# Antibody Fv design against nucleoid-associated protein UY92_C0014G0096

Target, the bacterial nucleoid-associated protein UY92_C0014G0096: MFNKLKQFKDLRDQAKELQSKLAEETVTVKTAGDKVILTLDGNLTLTALAIDDDLLSPDKKTKLQEAIKEAHADALKKIQRIMAMKMKEMGGLPNIPGLS

Starting Fv: VH: QVQLQQSDAELVKPGASVKISCKASGYTFTDNIMHWAKQKPEQGLEWIGYIIVSVGTTKYNEKFKGKATLTADKSSSTAYMQLNSLTSEDSAVYFCKRNRIGHWGQGTTLTVSS VL: DIQMTQSPASLSVSVGETVTITCRASENIGNELAWYQQKQGKSPQLLVYAADILKDGVPSRFSGSGSGTQYSLKINSLQSEDFGSYYCQHQGIDHYTFGGGTRLEIK

Heavy- and light-chain residues carry the prefixes H: and L:, and target residues carry none. Numbering is sequential along each chain.

The site spans a helix carrying S20, A23 and E24, the loop residue E25, and strands running through T26–K30, I37–T39 and T47–A50. Initially, CDR-H3 holds the middle, with H:R98 pairing with E25 and H:N99 hydrogen-bonding to T26. CDR-H1 and CDR-H2 lie on the strands, L:Y49 and L:K55 meet the helix, and L:I93 covers L46–A48.

All structures and binding effects here are computed and would need experimental confirmation. Each mutant is built on, and compared with, the incumbent, the best design so far.

Mutant 1. The H:D31K/H:R98Q/L:K55H variant's predicted affinity falls sharply. It has no reliable bound structure. In the incumbent, H:D31 makes a backbone hydrogen bond to T26, while H:R98 and L:K55 form salt bridges with E25 and E24. Removing both positive partners of this acidic pair is a plausible cause, though the three changes cannot be separated.

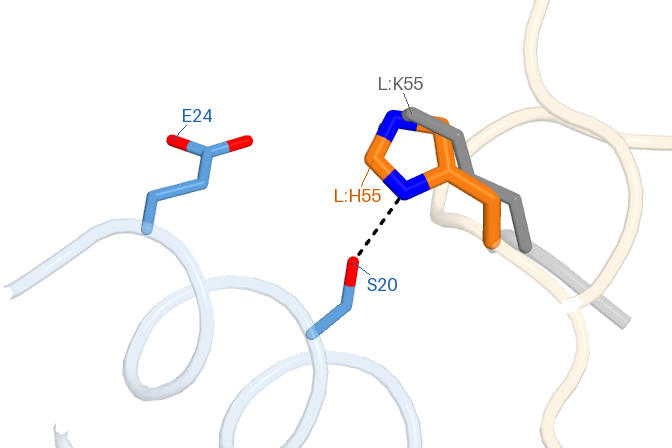
L:K55H near S20 and E24, with the old side chain gray, the new one orange and target residues blue. Throughout, dashed lines are the polar contacts of just the one model drawn; the text goes by what most predictions agree on, which may be fewer bonds.

Mutant 2. Judged against the incumbent, H:S54E confers essentially no change in predicted binding. The CDR-H2 serine only grazes T28, and the glutamate finds no lasting partner, so little seems lost or gained. The starting design stays.

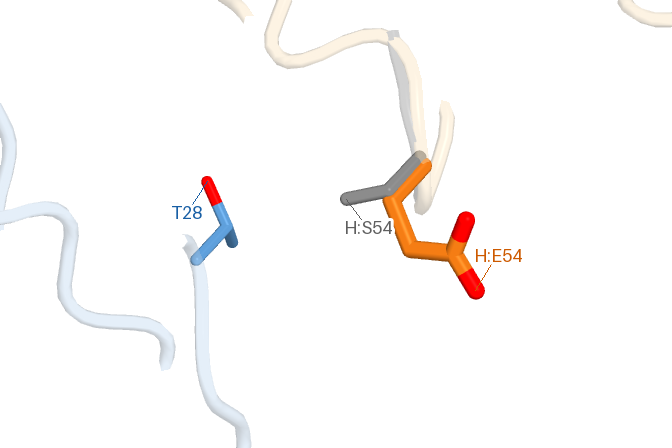
H:S54E with target residue T28.

Mutant 3. H:S54E/L:I53K is modeled to enhance binding, and becomes the incumbent. H:E54 now forms a salt bridge with K30. In CDR-L2, L:K53 rests against Q19, where isoleucine made no stable contact. Since the glutamate alone was neutral, the lysine makes the difference in this background, perhaps by anchoring the helix end and shifting the fit elsewhere.

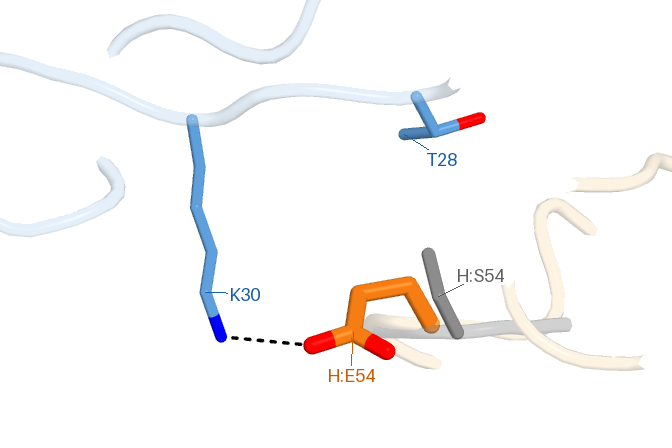
H:S54E with target residues T28 and K30.

Mutant 4. The predicted effect of L:K53T is unfavorable. Threonine loses the Q19 contact, and the hydrogen bond from L:Y49 to the Q19 backbone also goes. Like isoleucine, threonine is short and branched, which suggests this position benefits from lysine's reach or charge. L:K53 stays.

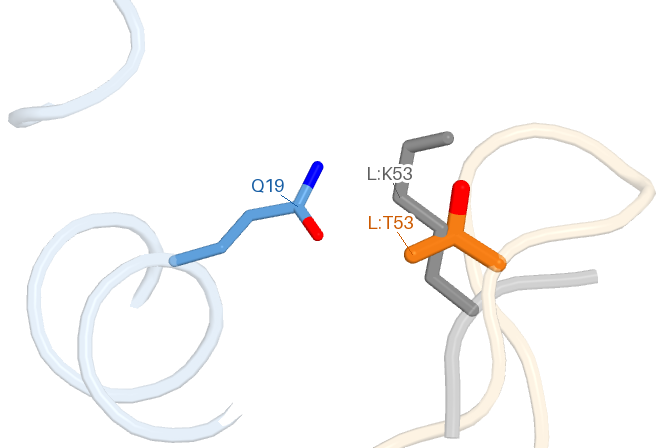
L:K53T with target residue Q19.

Mutant 5. The H:R98I variant's computed affinity drops steeply. No convincing complex forms. Isoleucine cannot replace the arginine's salt bridge with E25, and this single change supports the idea that losing that pair also hurt mutant 1.

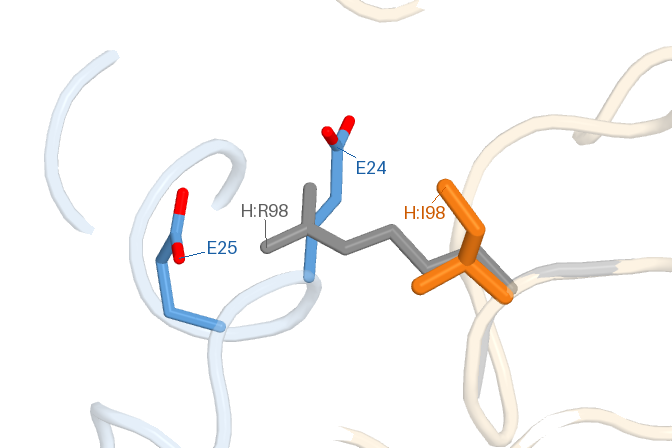
H:R98I laid onto the earlier design's pose, with E24 and E25.

Mutant 6. Relative to the incumbent, H:V55Q/H:T57I/H:I101F/L:L54S confers greatly diminished predicted binding. Its placement on the target is unresolved. Previously, H:V55 sat against I37 and H:I101 against A23, while H:T57 and L:L54 were peripheral. A polar glutamine beside I37 or a bulky ring against A23 could disturb the fit, but neither is tested alone.

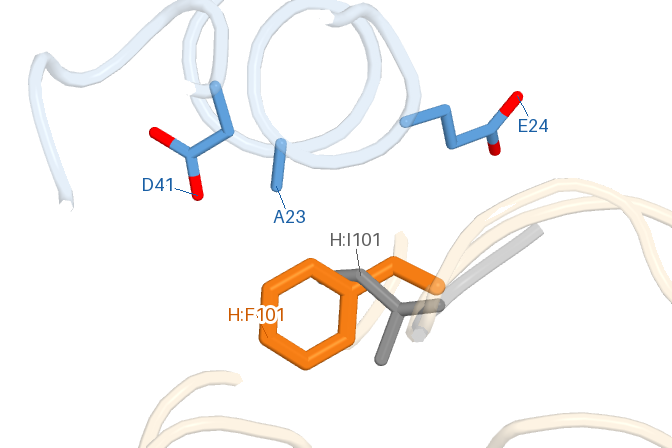
H:I101F laid onto the earlier design's pose, with A23, E24 and D41.

Mutant 7. Modeling H:T30S leaves binding about unaffected. The CDR-H1 threonine merely brushes T28, and serine makes no lasting contact. The H:D31 contact with V27 and the H:N32 hydrogen bond to T26 disappear at little apparent cost. The change is not kept.

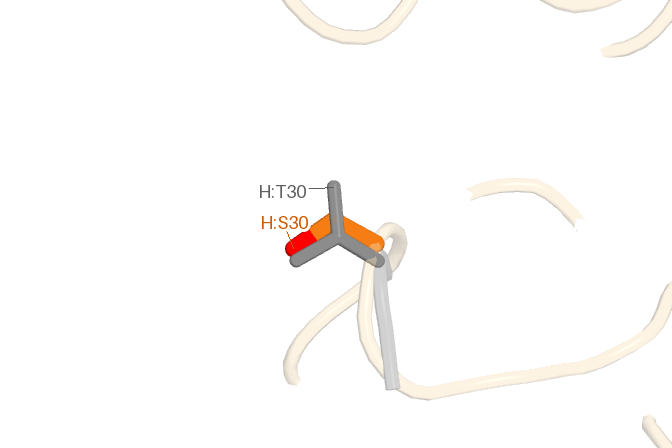
H:T30S, with no target residue close enough to draw.

Mutant 8. The computed effect of H:H103L/L:Y49G is strongly unfavorable. The framework tyrosine lay across S20 and A23 and hydrogen-bonded to the backbone of Q19 and S20. Glycine does none of this, and L:K55 also loses contacts with the helix. H:H103 only skimmed E24, so the missing tyrosine is the likelier cause, though unproven.

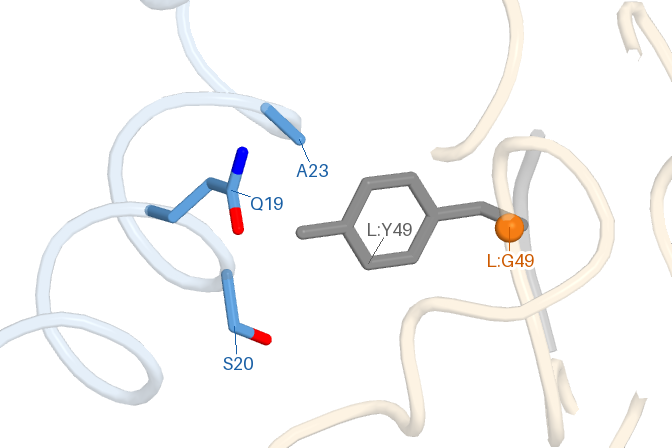
L:Y49G with target residues Q19, S20 and A23.

Mutant 9. The H:V55A variant's predicted affinity increases, making it the incumbent. Alanine keeps valine's contact with I37, and neighboring H:E54 now reaches T28, although CDR-H1 gives up two hydrogen bonds to T26. The smaller side chain may let CDR-H2 settle closer to the strands.

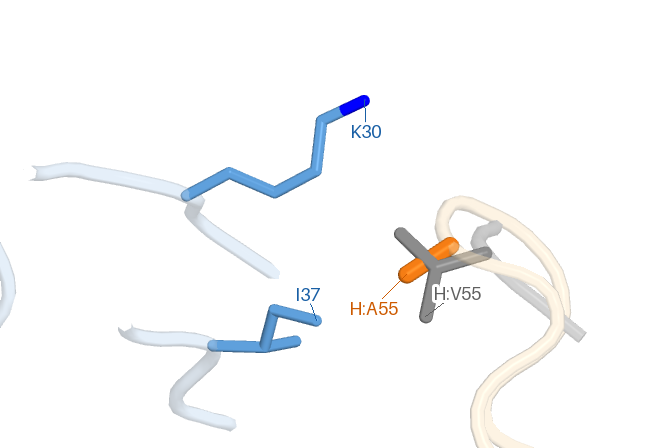
H:V55A with target residues K30 and I37.

Mutant 10. Against the incumbent, H:D31N confers much weaker predicted binding. No dependable bound pose emerges. In the incumbent, this aspartate contacts V27, makes backbone hydrogen bonds with T28 and forms a salt bridge with K78. Asparagine has nearly the same shape, so the negative charge probably matters, consistent with the lysine in mutant 1.

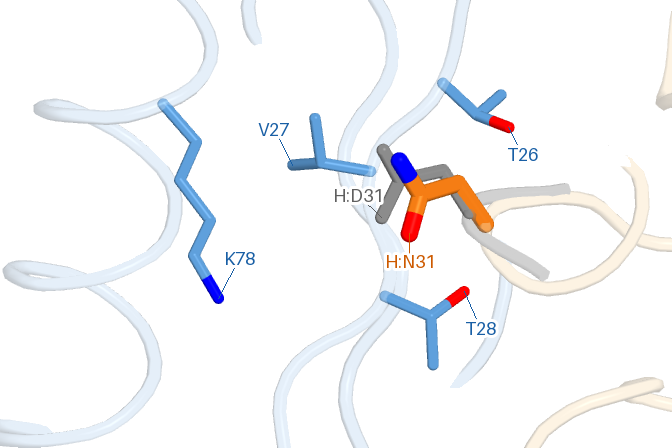
H:D31N with target residues T26, V27, T28 and K78.

Mutant 11. H:Y50W/H:I52F/H:I101V/L:D56F appears in the model to impair binding severely. H:W50 loosens the tyrosine's contact with A48, and H:F52 trades A48 for T28 and K30 while keeping I37. H:V101 still meets A23, and L:F56 exchanges a K21 salt bridge for packing on E17. H:D31 also loses its K78 bridge, suggesting that the larger CDR-H2 side chains may displace the strands. The incumbent stands.

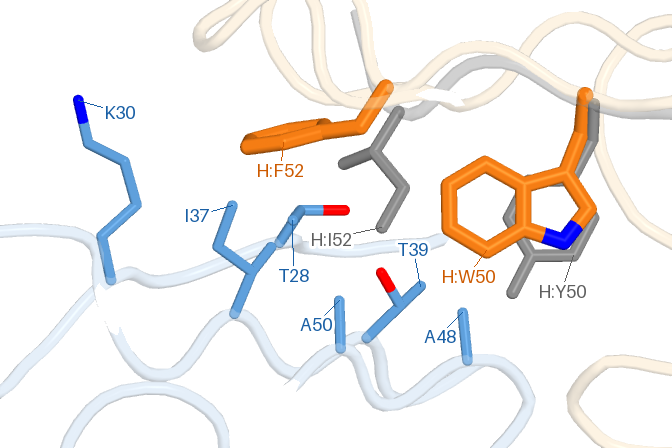
H:I52F and H:Y50W with target residues T28, K30, I37, T39, A48 and A50.

Mutant 12. The predicted effect of H:Y50F/H:I101A/L:Y49T/L:L54N is roughly null. H:F50 leaves A48, H:A101 retains A23, and L:T49 and L:N54 only graze the helix. New contacts from CDR-H1 to T26 and from L:K53 to K16 may compensate. The L:Y49 ring is therefore replaceable in this combination, which tempers the reading of mutant 8. Nothing is carried forward.

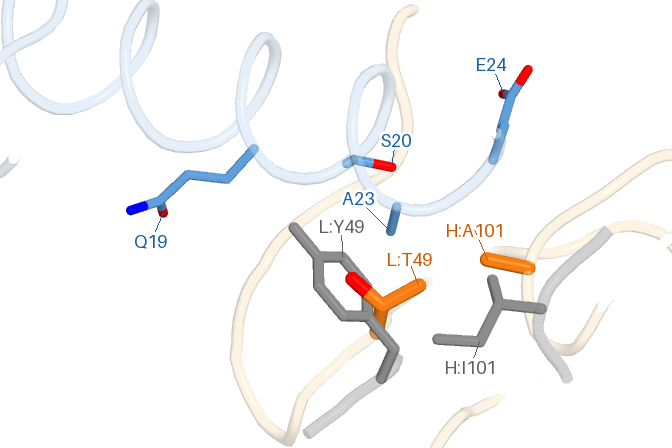
L:Y49T and H:I101A with target residues Q19, S20, A23 and E24.

Mutant 13. The H:T57V/L:G30N/L:D56F/L:I93L variant's modeled affinity rises, and it becomes the incumbent. H:V57 replaces a marginal threonine contact with nonpolar packing on I37. L:L93 adds T47 to the L46 and A48 contacts, while L:N30, like the glycine, stays off the target. L:F56 lies on E17, giving up the K21 bridge but removing a negative charge near E17 and E24. Better nonpolar coverage may explain the gain, though no change is isolated.

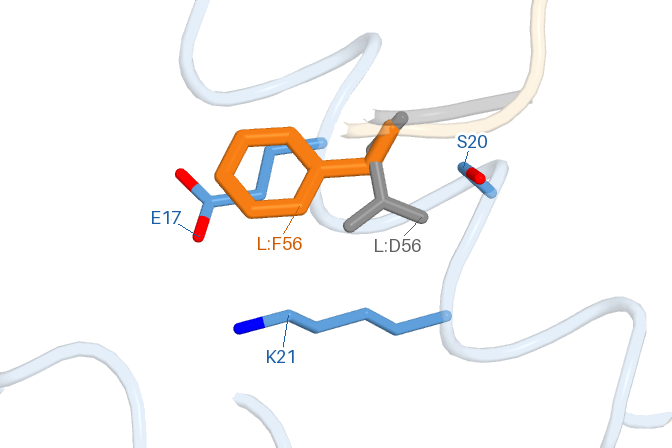
L:D56F with target residues E17, S20 and K21.

Mutant 14. Compared with the incumbent, H:V53P/H:I101A/L:F56D confers improved predicted binding and takes its place. The restored L:D56 regains its K21 salt bridge and an S20 hydrogen bond, despite lying near E24. H:A101 covers A23 as isoleucine did. Neither valine nor proline at H:53 engages the target, so any benefit there is indirect, perhaps through loop stiffening. Both residues at L:56 have now appeared in improved designs, leaving their individual merits open.

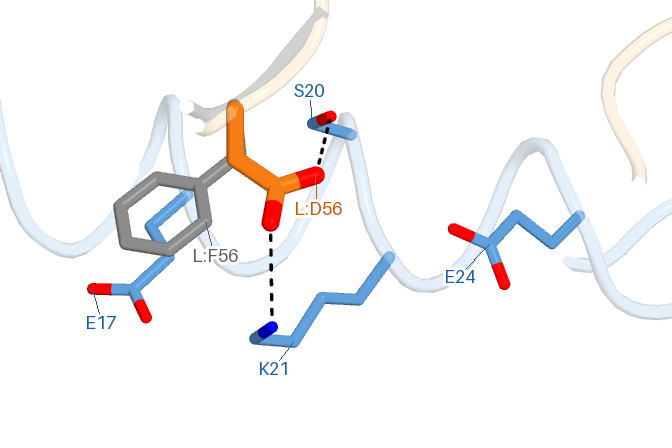
L:F56D with target residues E17, S20, K21 and E24.

Mutant 15. H:I52D/H:R98G/L:D56N/L:Y96R is modeled to impair binding drastically. The complex has no trustworthy pose. The changes put a charge where H:I52 met nonpolar I37, remove the partners of E25 and K21, and replace a tyrosine that brushed T47. Given mutant 5, losing H:R98 could suffice. The incumbent is retained.

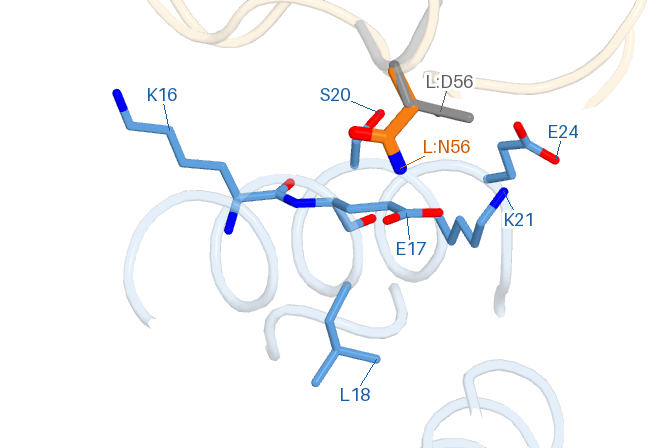
L:D56N laid onto the earlier design's pose, with K16, E17, L18, S20, K21 and E24.

Mutant 16. The computed effect of H:N99I/L:L93G is highly unfavorable. Again, no credible complex results. Isoleucine lacks the amide with which H:N99 can hydrogen-bond to T26 and the E24 backbone, and glycine removes the leucine covering L46–A48. Either loss could be responsible, and neither change is kept.

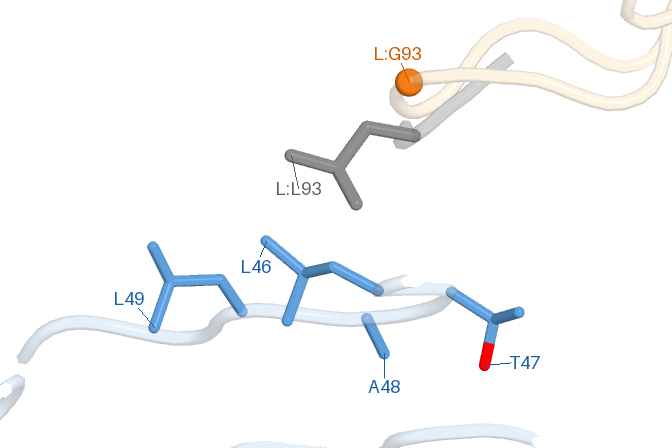
L:L93G laid onto the earlier design's pose, with L46, T47, A48 and L49.

The best design overall is mutant 14: VH: QVQLQQSDAELVKPGASVKISCKASGYTFTDNIMHWAKQKPEQGLEWIGYIIPEAGVTKYNEKFKGKATLTADKSSSTAYMQLNSLTSEDSAVYFCKRNRAGHWGQGTTLTVSS VL: DIQMTQSPASLSVSVGETVTITCRASENINNELAWYQQKQGKSPQLLVYAADKLKDGVPSRFSGSGSGTQYSLKINSLQSEDFGSYYCQHQGLDHYTFGGGTRLEIK

It carries H:V53P/H:S54E/H:V55A/H:T57V/H:I101A and L:G30N/L:I53K/L:I93L. Its interface is modeled with confidence, and its predicted binding is far better than the starting design's.

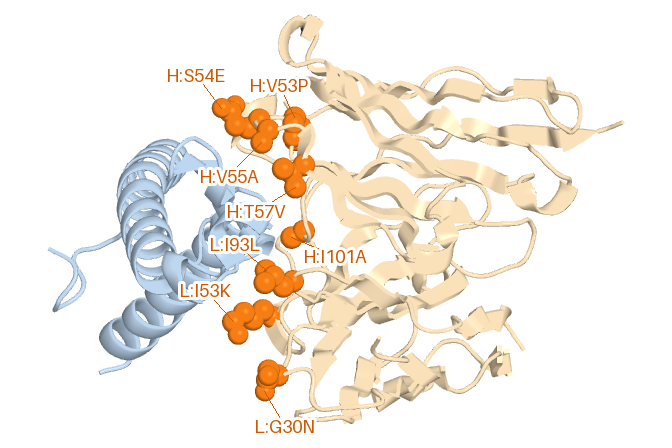
The final complex, with the target pale blue, the binder pale orange and side chains that differ from the start as orange spheres.

Against this target, the predictions most clearly favor an arginine at H:98 for E25 and an aspartate at H:31 for K78, since a single replacement at either is very costly. Single changes also support a long, basic L:K53 beside Q19 and a small H:A55 against I37.

On less direct evidence, the predictions favor aliphatic side chains at H:52 and H:57 for I37, leucine at L:93 for L46–A48, and a polar H:N99 for T26. Alanine at H:101 is enough for A23. H:E54, L:K55 and L:D56 complement the charges of K30, E24 and K21, although H:E54 alone is neutral and L:56 tolerates phenylalanine. The models argue against neutralizing H:D31 or H:R98 and, more tentatively, against glycine at L:49 or L:93 and extra bulk at H:50, H:52 or H:101.